A methionine in a loop of the target, an ester cyclase from Anaerolineae, lies between two helices of the 63-residue minibinder examined here. Nearby, the target offers further nonpolar side chains and a helix bearing a glutamate, histidines and phenylalanines. All structures and binding outcomes described here are computed predictions, not measurements.

Target sequence: MSAEENKTLLRRYFDLFNRDWTAALKEYIADEELAHHIQFFETVFPNYQLVAEDMVAEGDKVVVRTRMHGRHQGSLMNIAPTGKEVTMPFMIIYRVANGKIIQHWLIADQMGLMQQIGAMPAPEALGE

Starting binder sequence: DKLYETIKSYAEEIKSLEDFKEKRELFFKMAKVYEENIEKESEDMQREIRIMALMVAFDLYLH

Predicted structure:
């Protein structure tokens, strides 16, 4: 598959995910770890949204600079839902085959997410 | 503190595993022990143990 075809696949995945995440998992996800990642975060941030801010493809891989947007509405480690809007930037590499995501590699600003839900204090601003 | 050491032991064991399904099963066991005991801890210990438990969860699911 061409790089442009693979980017088109990921754009369709993101569009469906943002409308109906369970349909997106069924249609596009063959990577069980990614499916479990999504299911876990859906319990805490129901119907969270993904924005692809940049996308680069080569061979069978698509790299997406991504931003997650959600609202803290589920319990997490005895943190009661705060109702706060959260955002988390992350970089993800998707490997694709046969119209499906078969593998991924992800790194995210998880400390920033913990701060937004009140699990950690924000670091003191430099130069205060 | 017994809960802190128990959660720390789970975290170390989870990190040493390679198989995601095994990690996830052990994470659920840790989460159960955490949930059953965390409210018995002082506020300072609750905060420390919660951060450790959240790091385990995020390391498991964000990698």
């Amino acid at each position: 598959m061409s790089a442009e075809e693979n980017k088109t696949l990921l754009r369709r995945y993101f569009d469906l995910f943002n409308r109906d995440w369970t349909a997106a998992l069924k249609e596009y996800i063959a990577d069980e770890e990614l499916a479990h990642h999504i299911q876990f975060f859906e319990t805490v941030f129901p119907n969270y949204q993904l924005v692809a801010e940049d996308m680069v493809a080569e061979g069978d891989k698509v790299v997406v600079r991504t931003r997650m947007h959600g609202r803290h509405q589920g319990s997490l480690m005895n943190i009661a839902p705060t109702g706060k809007e959260v955002t988390m930037p992350f970089m993800i590499i998707y490997r694709v085959a046969n119209g499906k995501i078969i593998q991924h590699w992800l790194i995210a600003d998880q400390m920033g997410l913990m701060q937004q839900i009140g699990a950690m204090p924000a670091p003191e601003a430099l130069g205060e | 503190d017994k809960l802190y050491e128990t959660i720390k032991s789970y975290a170390e064991e989870i990190k040493s595993l390679e198989d995601f399904k095994e990690k996830r099963e052990l994470f659920f066991k840790m989460a159960k022990v955490y949930e059953e005991n965390i409210e018995k801890e002082s506020e300072d210990m609750q905060r420390e143990i919660r951060i450790m438990a959240l790091m385990v969860a995020f390391d498991l699911y964000l990698h």

The binder's second and third helices surround that methionine, Met77, and its C-terminal tail reaches toward the target's strands. Each mutant carries one mutation in the binder and is compared with the parent sequence, meaning the best design up to that point.

## Mutant 1: p.Ala53Ile

The mutation p.Ala53Ile underperforms by a wide margin in silico. In the parent sequence, Ala53 on the third helix rests against the target's Met77, whereas the mutant has no reliably predicted binding arrangement. Isoleucine is larger and branches close to the backbone, so it probably crowds a space that suits a methyl group. The parent sequence is retained.

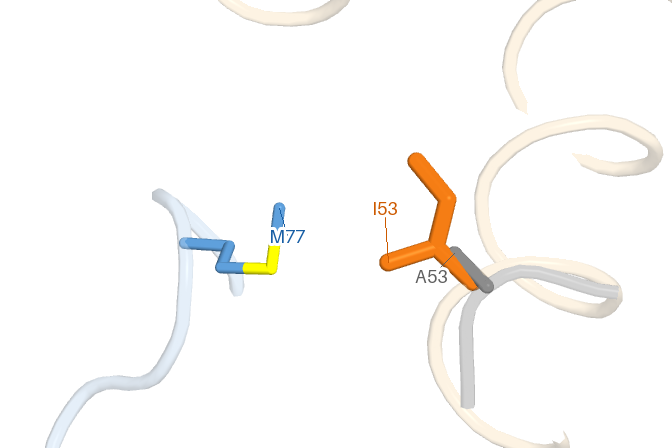
The p.Ala53Ile mutation beside target Met77, with the old side chain gray, the new one orange and target residues blue. Only one of the repeated predictions is pictured each time, with dashes for its possible hydrogen bonds; the text counts only contacts that most of the models share.

## Mutant 2: p.Phe20Arg

With p.Phe20Arg, the predicted effect is neutral, and the mutation is not kept. Phe20, on the second helix, lies against the target's Glu33 and His36. Arginine gives up His36 but forms a salt bridge with Glu33. Binder Arg24 also gains a salt bridge to Glu33 and a hydrogen bond to His36, while binder Lys21 loses its salt bridge to target Glu32 and binder Leu62 leaves target Met88. The gains and losses appear to cancel.

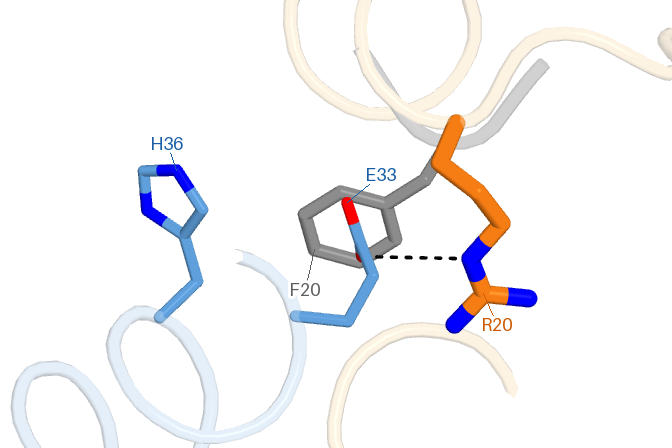
The p.Phe20Arg mutation with target Glu33 and His36.

## Mutant 3: p.Arg24Pro

The p.Arg24Pro mutant ranks far lower than the parent sequence and is discarded. Arg24 lies along the target's His36, but with proline the complex cannot be modelled with confidence. Proline lacks the amide hydrogen needed for helical hydrogen bonding, so it may distort the second helix as well as remove the contact.

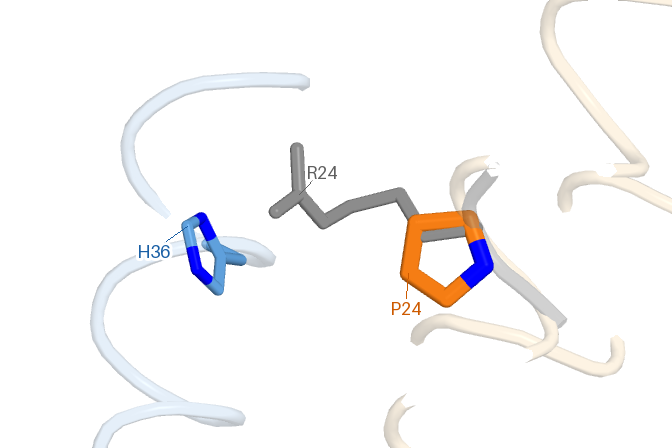
The p.Arg24Pro mutant laid onto the pose of the parent sequence, with target His36.

## Mutant 4: p.Phe58Ile

Introducing p.Phe58Ile is expected to hurt binding badly. Phe58 projects from the third helix into a largely nonpolar pocket formed by the target's Phe41, Leu76, Gln110, Leu113 and Met114. The mutant's placement on the target is uncertain. Isoleucine is also hydrophobic, but it probably lacks the reach and flat surface to fill this pocket. Phe58 stays.

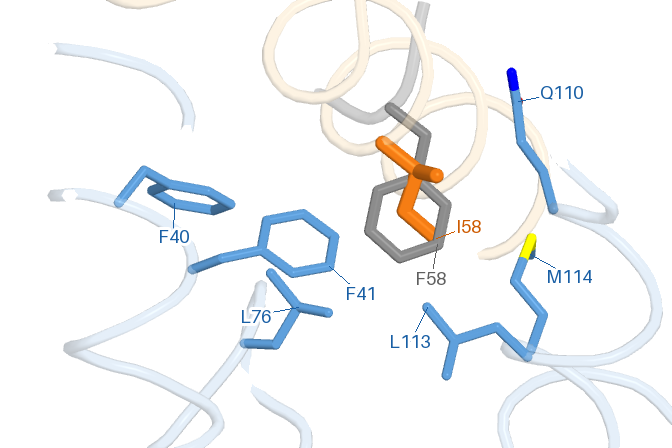
The p.Phe58Ile mutation among target Phe40, Phe41, Leu76, Gln110, Leu113 and Met114.

## Mutant 5: p.Asp59Tyr

The predicted effect of p.Asp59Tyr is strongly negative. Asp59, on the third helix, accepts a hydrogen bond from the target's Gln110, and no dependable complex emerges once it is replaced. The cause could be the missing bond or the bulk of the new ring, and this mutant cannot separate the two. Aspartate is kept.

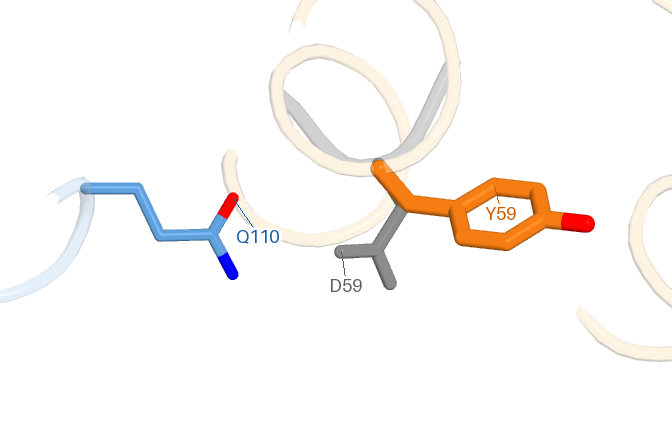
The p.Asp59Tyr mutation next to target Gln110.

## Mutant 6: p.Leu54Met

After p.Leu54Met, the modelled interaction gets weaker. Leu54, on the third helix, nestles among the target's Leu76, Met77 and Met114. Methionine keeps these partners and extends to Ile79 and Ala119, while binder Arg24 gains a hydrogen bond to target His36. The added contacts do not explain the decline, although the more flexible methionine may fit less snugly. Leucine remains.

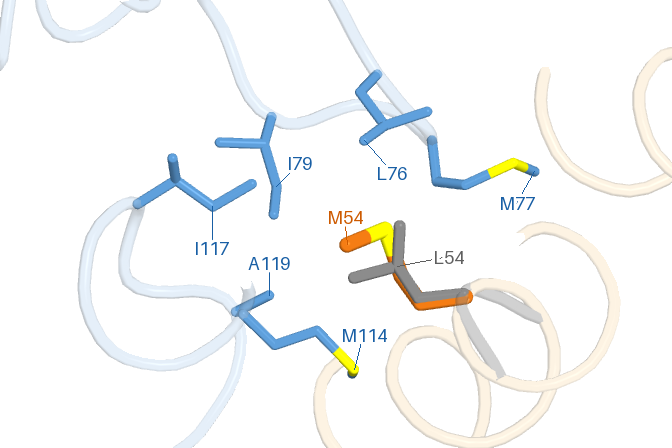
The p.Leu54Met mutation with target Leu76, Met77, Ile79, Met114, Ile117 and Ala119.

## Mutant 7: p.Tyr61Gln

The p.Tyr61Gln mutant underperforms in silico and is set aside. Tyr61, at the end of the third helix, lies against the target's His36, His37 and Phe40, and its backbone hydrogen-bonds to His37. Glutamine keeps that bond, adds another to His37 and touches Phe40 and Phe41, but loses His36. Elsewhere, binder Phe20 and Phe58 pick up target His37 and Phe40, respectively, and binder Ile38 leaves target Asn78. An extra hydrogen bond seems a poor exchange for a ring among aromatic neighbors.

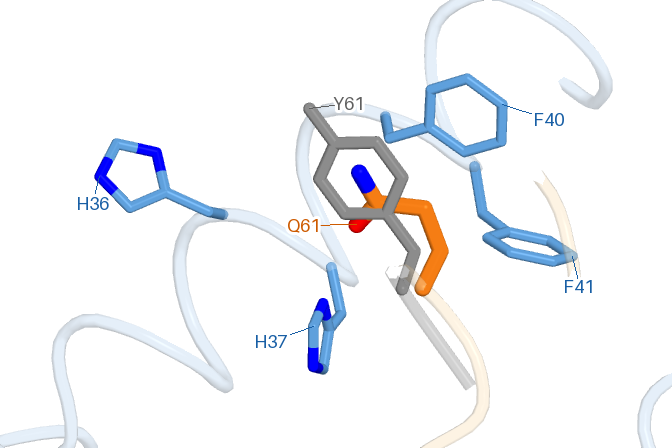
The p.Tyr61Gln mutation with target His36, His37, Phe40 and Phe41.

## Mutant 8: p.Leu62Ala

With p.Leu62Ala, the design ranks much lower. Leu62 belongs to the binder's tail and fits against the target's Phe41, Met88 and Leu106. The alanine mutant finds no convincing position on the target, plausibly because a methyl group leaves this hydrophobic recess empty. The parent sequence keeps its leucine.

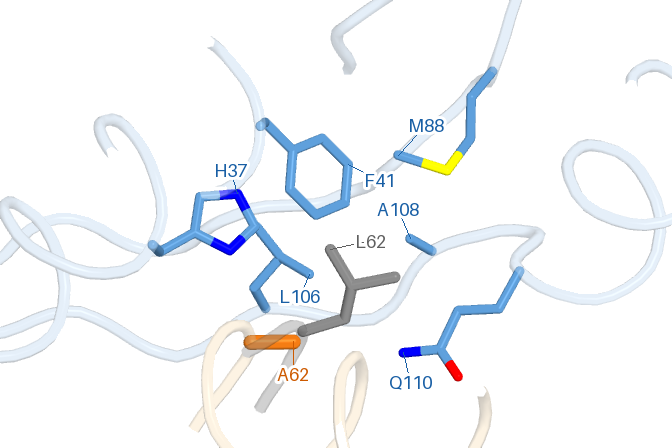
The p.Leu62Ala mutation with target His37, Phe41, Met88, Leu106, Ala108 and Gln110.

## Mutant 9: p.Phe27Val

The modelled interaction gets far weaker with p.Phe27Val, which is rejected. Phe27 covers the target's Met77 from the second helix, and aromatic rings pair well with methionine's polarizable sulfur. With valine, the predicted complex is unreliable. The short side chain probably cannot reach Met77, and it may also support the binder's own helices less well.

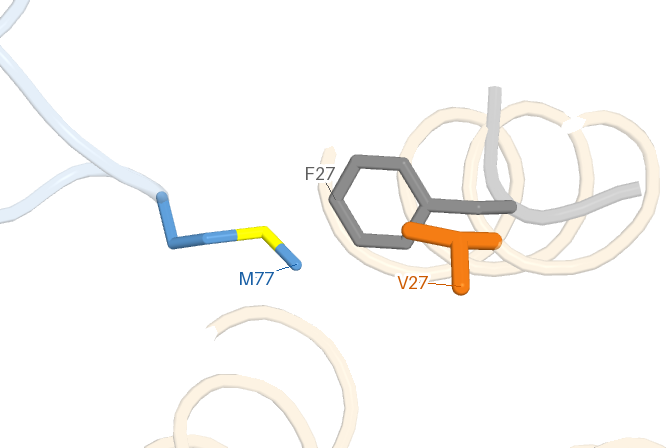
The p.Phe27Val mutation beside target Met77.

## Mutant 10: p.Phe58Val

The p.Phe58Val mutant ranks far below the parent sequence and is dropped. Valine replaces the ring that spans the target's pocket from Phe41 to Met114, and the binder is left without a trustworthy placement. Together with the isoleucine mutant, this suggests that a smaller, branched hydrophobic residue cannot stand in for phenylalanine here.

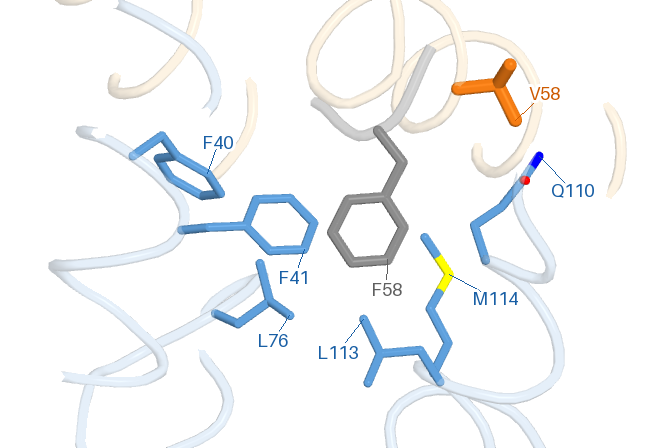
The p.Phe58Val mutation among target Phe40, Phe41, Leu76, Gln110, Leu113 and Met114.

## Mutant 11: p.His63Val

For p.His63Val, the predicted effect is again sharply negative. His63, the binder's last residue, only grazes the target's His104 and Leu106, yet the valine mutant yields no credible complex. Such light contacts do not account for so large a change, though histidine's ability to hydrogen-bond may matter. His63 is retained.

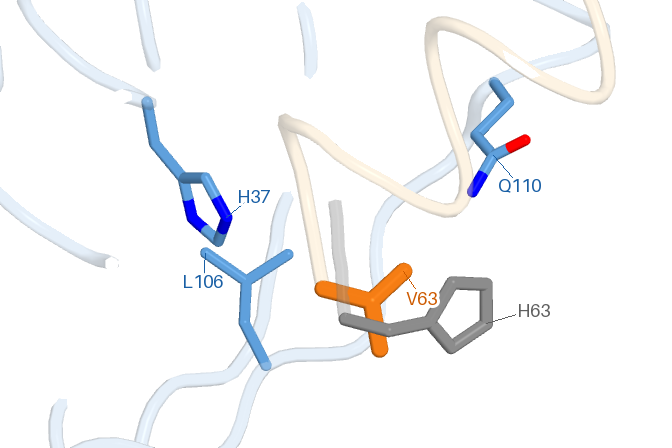
The p.His63Val mutation with target His37, Leu106 and Gln110.

## Mutant 12: p.Ala31Leu

The mutation p.Ala31Leu is expected to hurt binding and is not adopted. Ala31, on the second helix, just brushes the target's Met77. Leucine makes fuller contact with it, but binder Tyr34 and Ile38 both lose touch with target Asn78. The added bulk seems to push the helix and the target's loop apart, recalling the result at position 53.

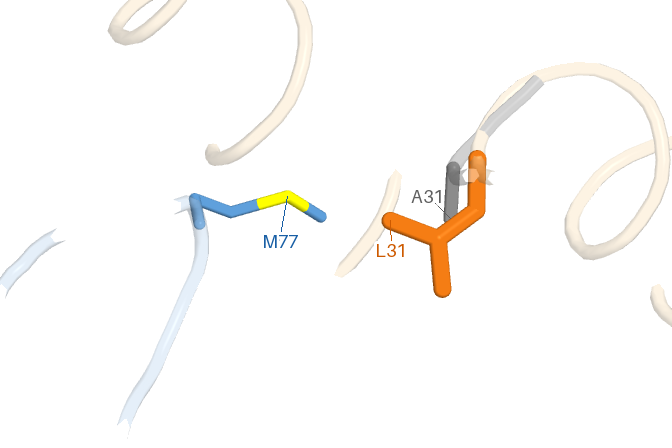
The p.Ala31Leu mutation beside target Met77.

## Mutant 13: p.Tyr34Phe

The p.Tyr34Phe mutant outperforms the parent sequence in silico. Tyr34, on the second helix, lies against the target's Met77 and Asn78 and hydrogen-bonds to the Met77 backbone. Phenylalanine preserves the packing without the hydroxyl, and binder Arg50 now bonds to that backbone instead. The ring thus appears to be the useful part, and removing the hydroxyl may let it settle more comfortably. This mutant becomes the parent sequence.

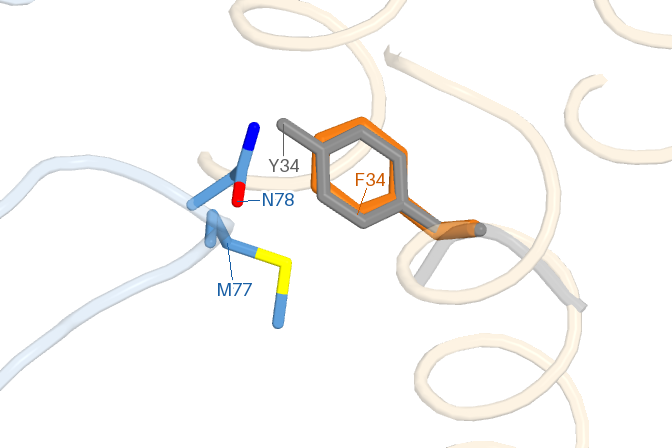
The p.Tyr34Phe mutation with target Met77 and Asn78.

## Mutant 14: p.Tyr61Leu

On this new background, p.Tyr61Leu ranks far lower. The ring that meets the target's His36, His37 and Phe40 gives way to an aliphatic branch, and the binding arrangement becomes uncertain. Leucine offers neither an aromatic face nor a polar group, so hydrophobicity alone seems insufficient beside these histidines. Tyr61 stays.

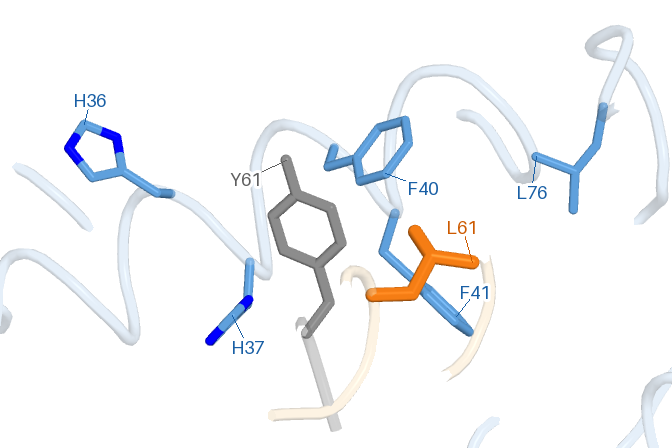
The p.Tyr61Leu mutation with target His36, His37, Phe40, Phe41 and Leu76.

## Mutant 15: p.Tyr61Arg

The mutation p.Tyr61Arg is expected to hurt binding severely and is not carried forward. No well-defined complex is predicted when a long, charged side chain replaces the ring against the target's His36, His37 and Phe40. Glutamine, leucine and arginine differ widely in chemistry but all fall short of tyrosine, which points to a preference for its aromatic shape.

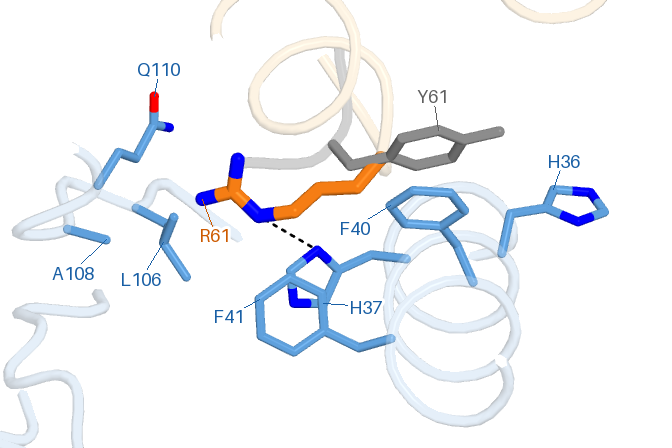
The p.Tyr61Arg mutation with target His36, His37, Phe40, Phe41, Leu106, Ala108 and Gln110.

## Mutant 16: p.Arg24His

With p.Arg24His, the modelled interaction gets weaker. In the current parent sequence, Arg24 both touches and hydrogen-bonds to the target's His36. Histidine keeps the contact but loses the bond, and a new contact between binder Ala57 and target Phe40 does not compensate. Arginine's length probably helps it place a donor near His36, and it is kept.

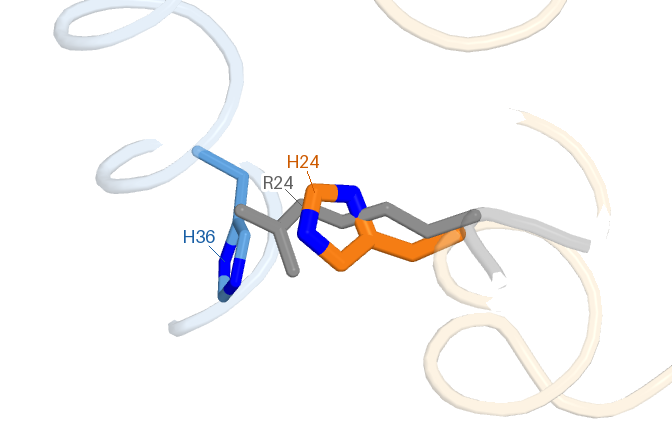
The p.Arg24His mutation next to target His36.

## Mutant 17: p.Phe20Tyr

The predicted effect of p.Phe20Tyr is positive. Tyrosine preserves the ring's contacts with the target's Glu33 and His36 and adds a hydrogen bond to His36. Arginine at this position traded one contact for another, whereas tyrosine seems to benefit from adding a bond while keeping the packing. The bond from binder Arg50 to the target's Met77 backbone disappears, so it is apparently dispensable. The mutation is carried forward.

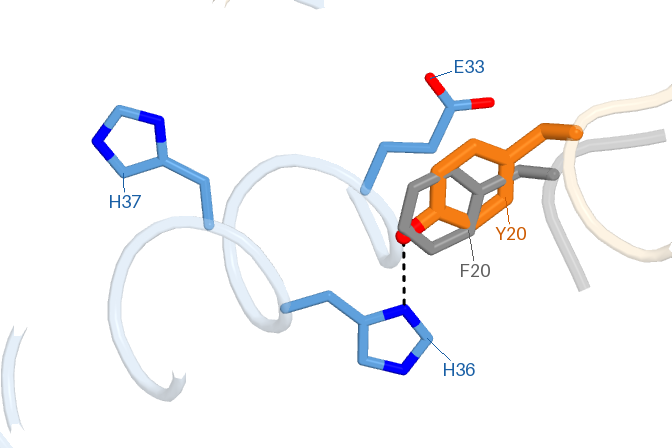
The p.Phe20Tyr mutation with target Glu33, His36 and His37.

## The resulting design

The best design combines p.Tyr34Phe and p.Phe20Tyr. It ranks far higher in silico than the starting binder, and its interface is predicted with confidence.

Final binder sequence: DKLYETIKSYAEEIKSLEDYKEKRELFFKMAKVFEENIEKESEDMQREIRIMALMVAFDLYLH

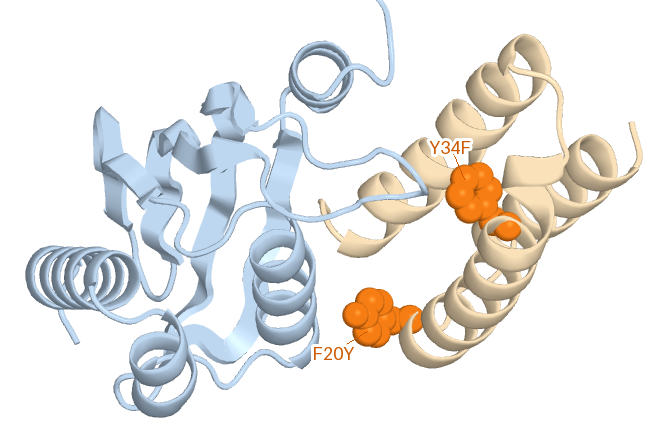
The whole final complex, with the target pale blue, the binder pale orange and the side chains that differ from the start shown as orange spheres.

## What the target asks of a binder

The predictions favor a closely fitted hydrophobic center. Binder Phe58 fills the pocket lined by target Phe41, Leu76, Leu113 and Met114, with Leu54 beside it and Leu62 reaching target Met88 and Leu106. Around the target's Met77, they favor aromatic rings at binder positions 27 and 34, with phenylalanine preferred to tyrosine at 34, and small alanines at 31 and 53.

Along the target helix carrying Glu33, His36 and His37, the predictions favor side chains that combine packing with polar groups: Tyr20, Arg24 and Tyr61 in the binder. A hydroxyl is therefore expected to help at position 20 although it is better removed at 34. Binder His63 is worth preserving, and in the final model it hydrogen-bonds to target Glu33 and, through a backbone bond, to His104. Binder Asp59 is preferred to tyrosine, even though its bond to target Gln110 is absent from that model.

The changes to avoid, on these predictions, are shrinking binder residues 27, 58 or 62, enlarging the alanines beside the target's Met77, removing the ring at 61 and placing proline in the second helix. Extra contacts alone, as methionine at 54 shows, do not ensure stronger predicted binding.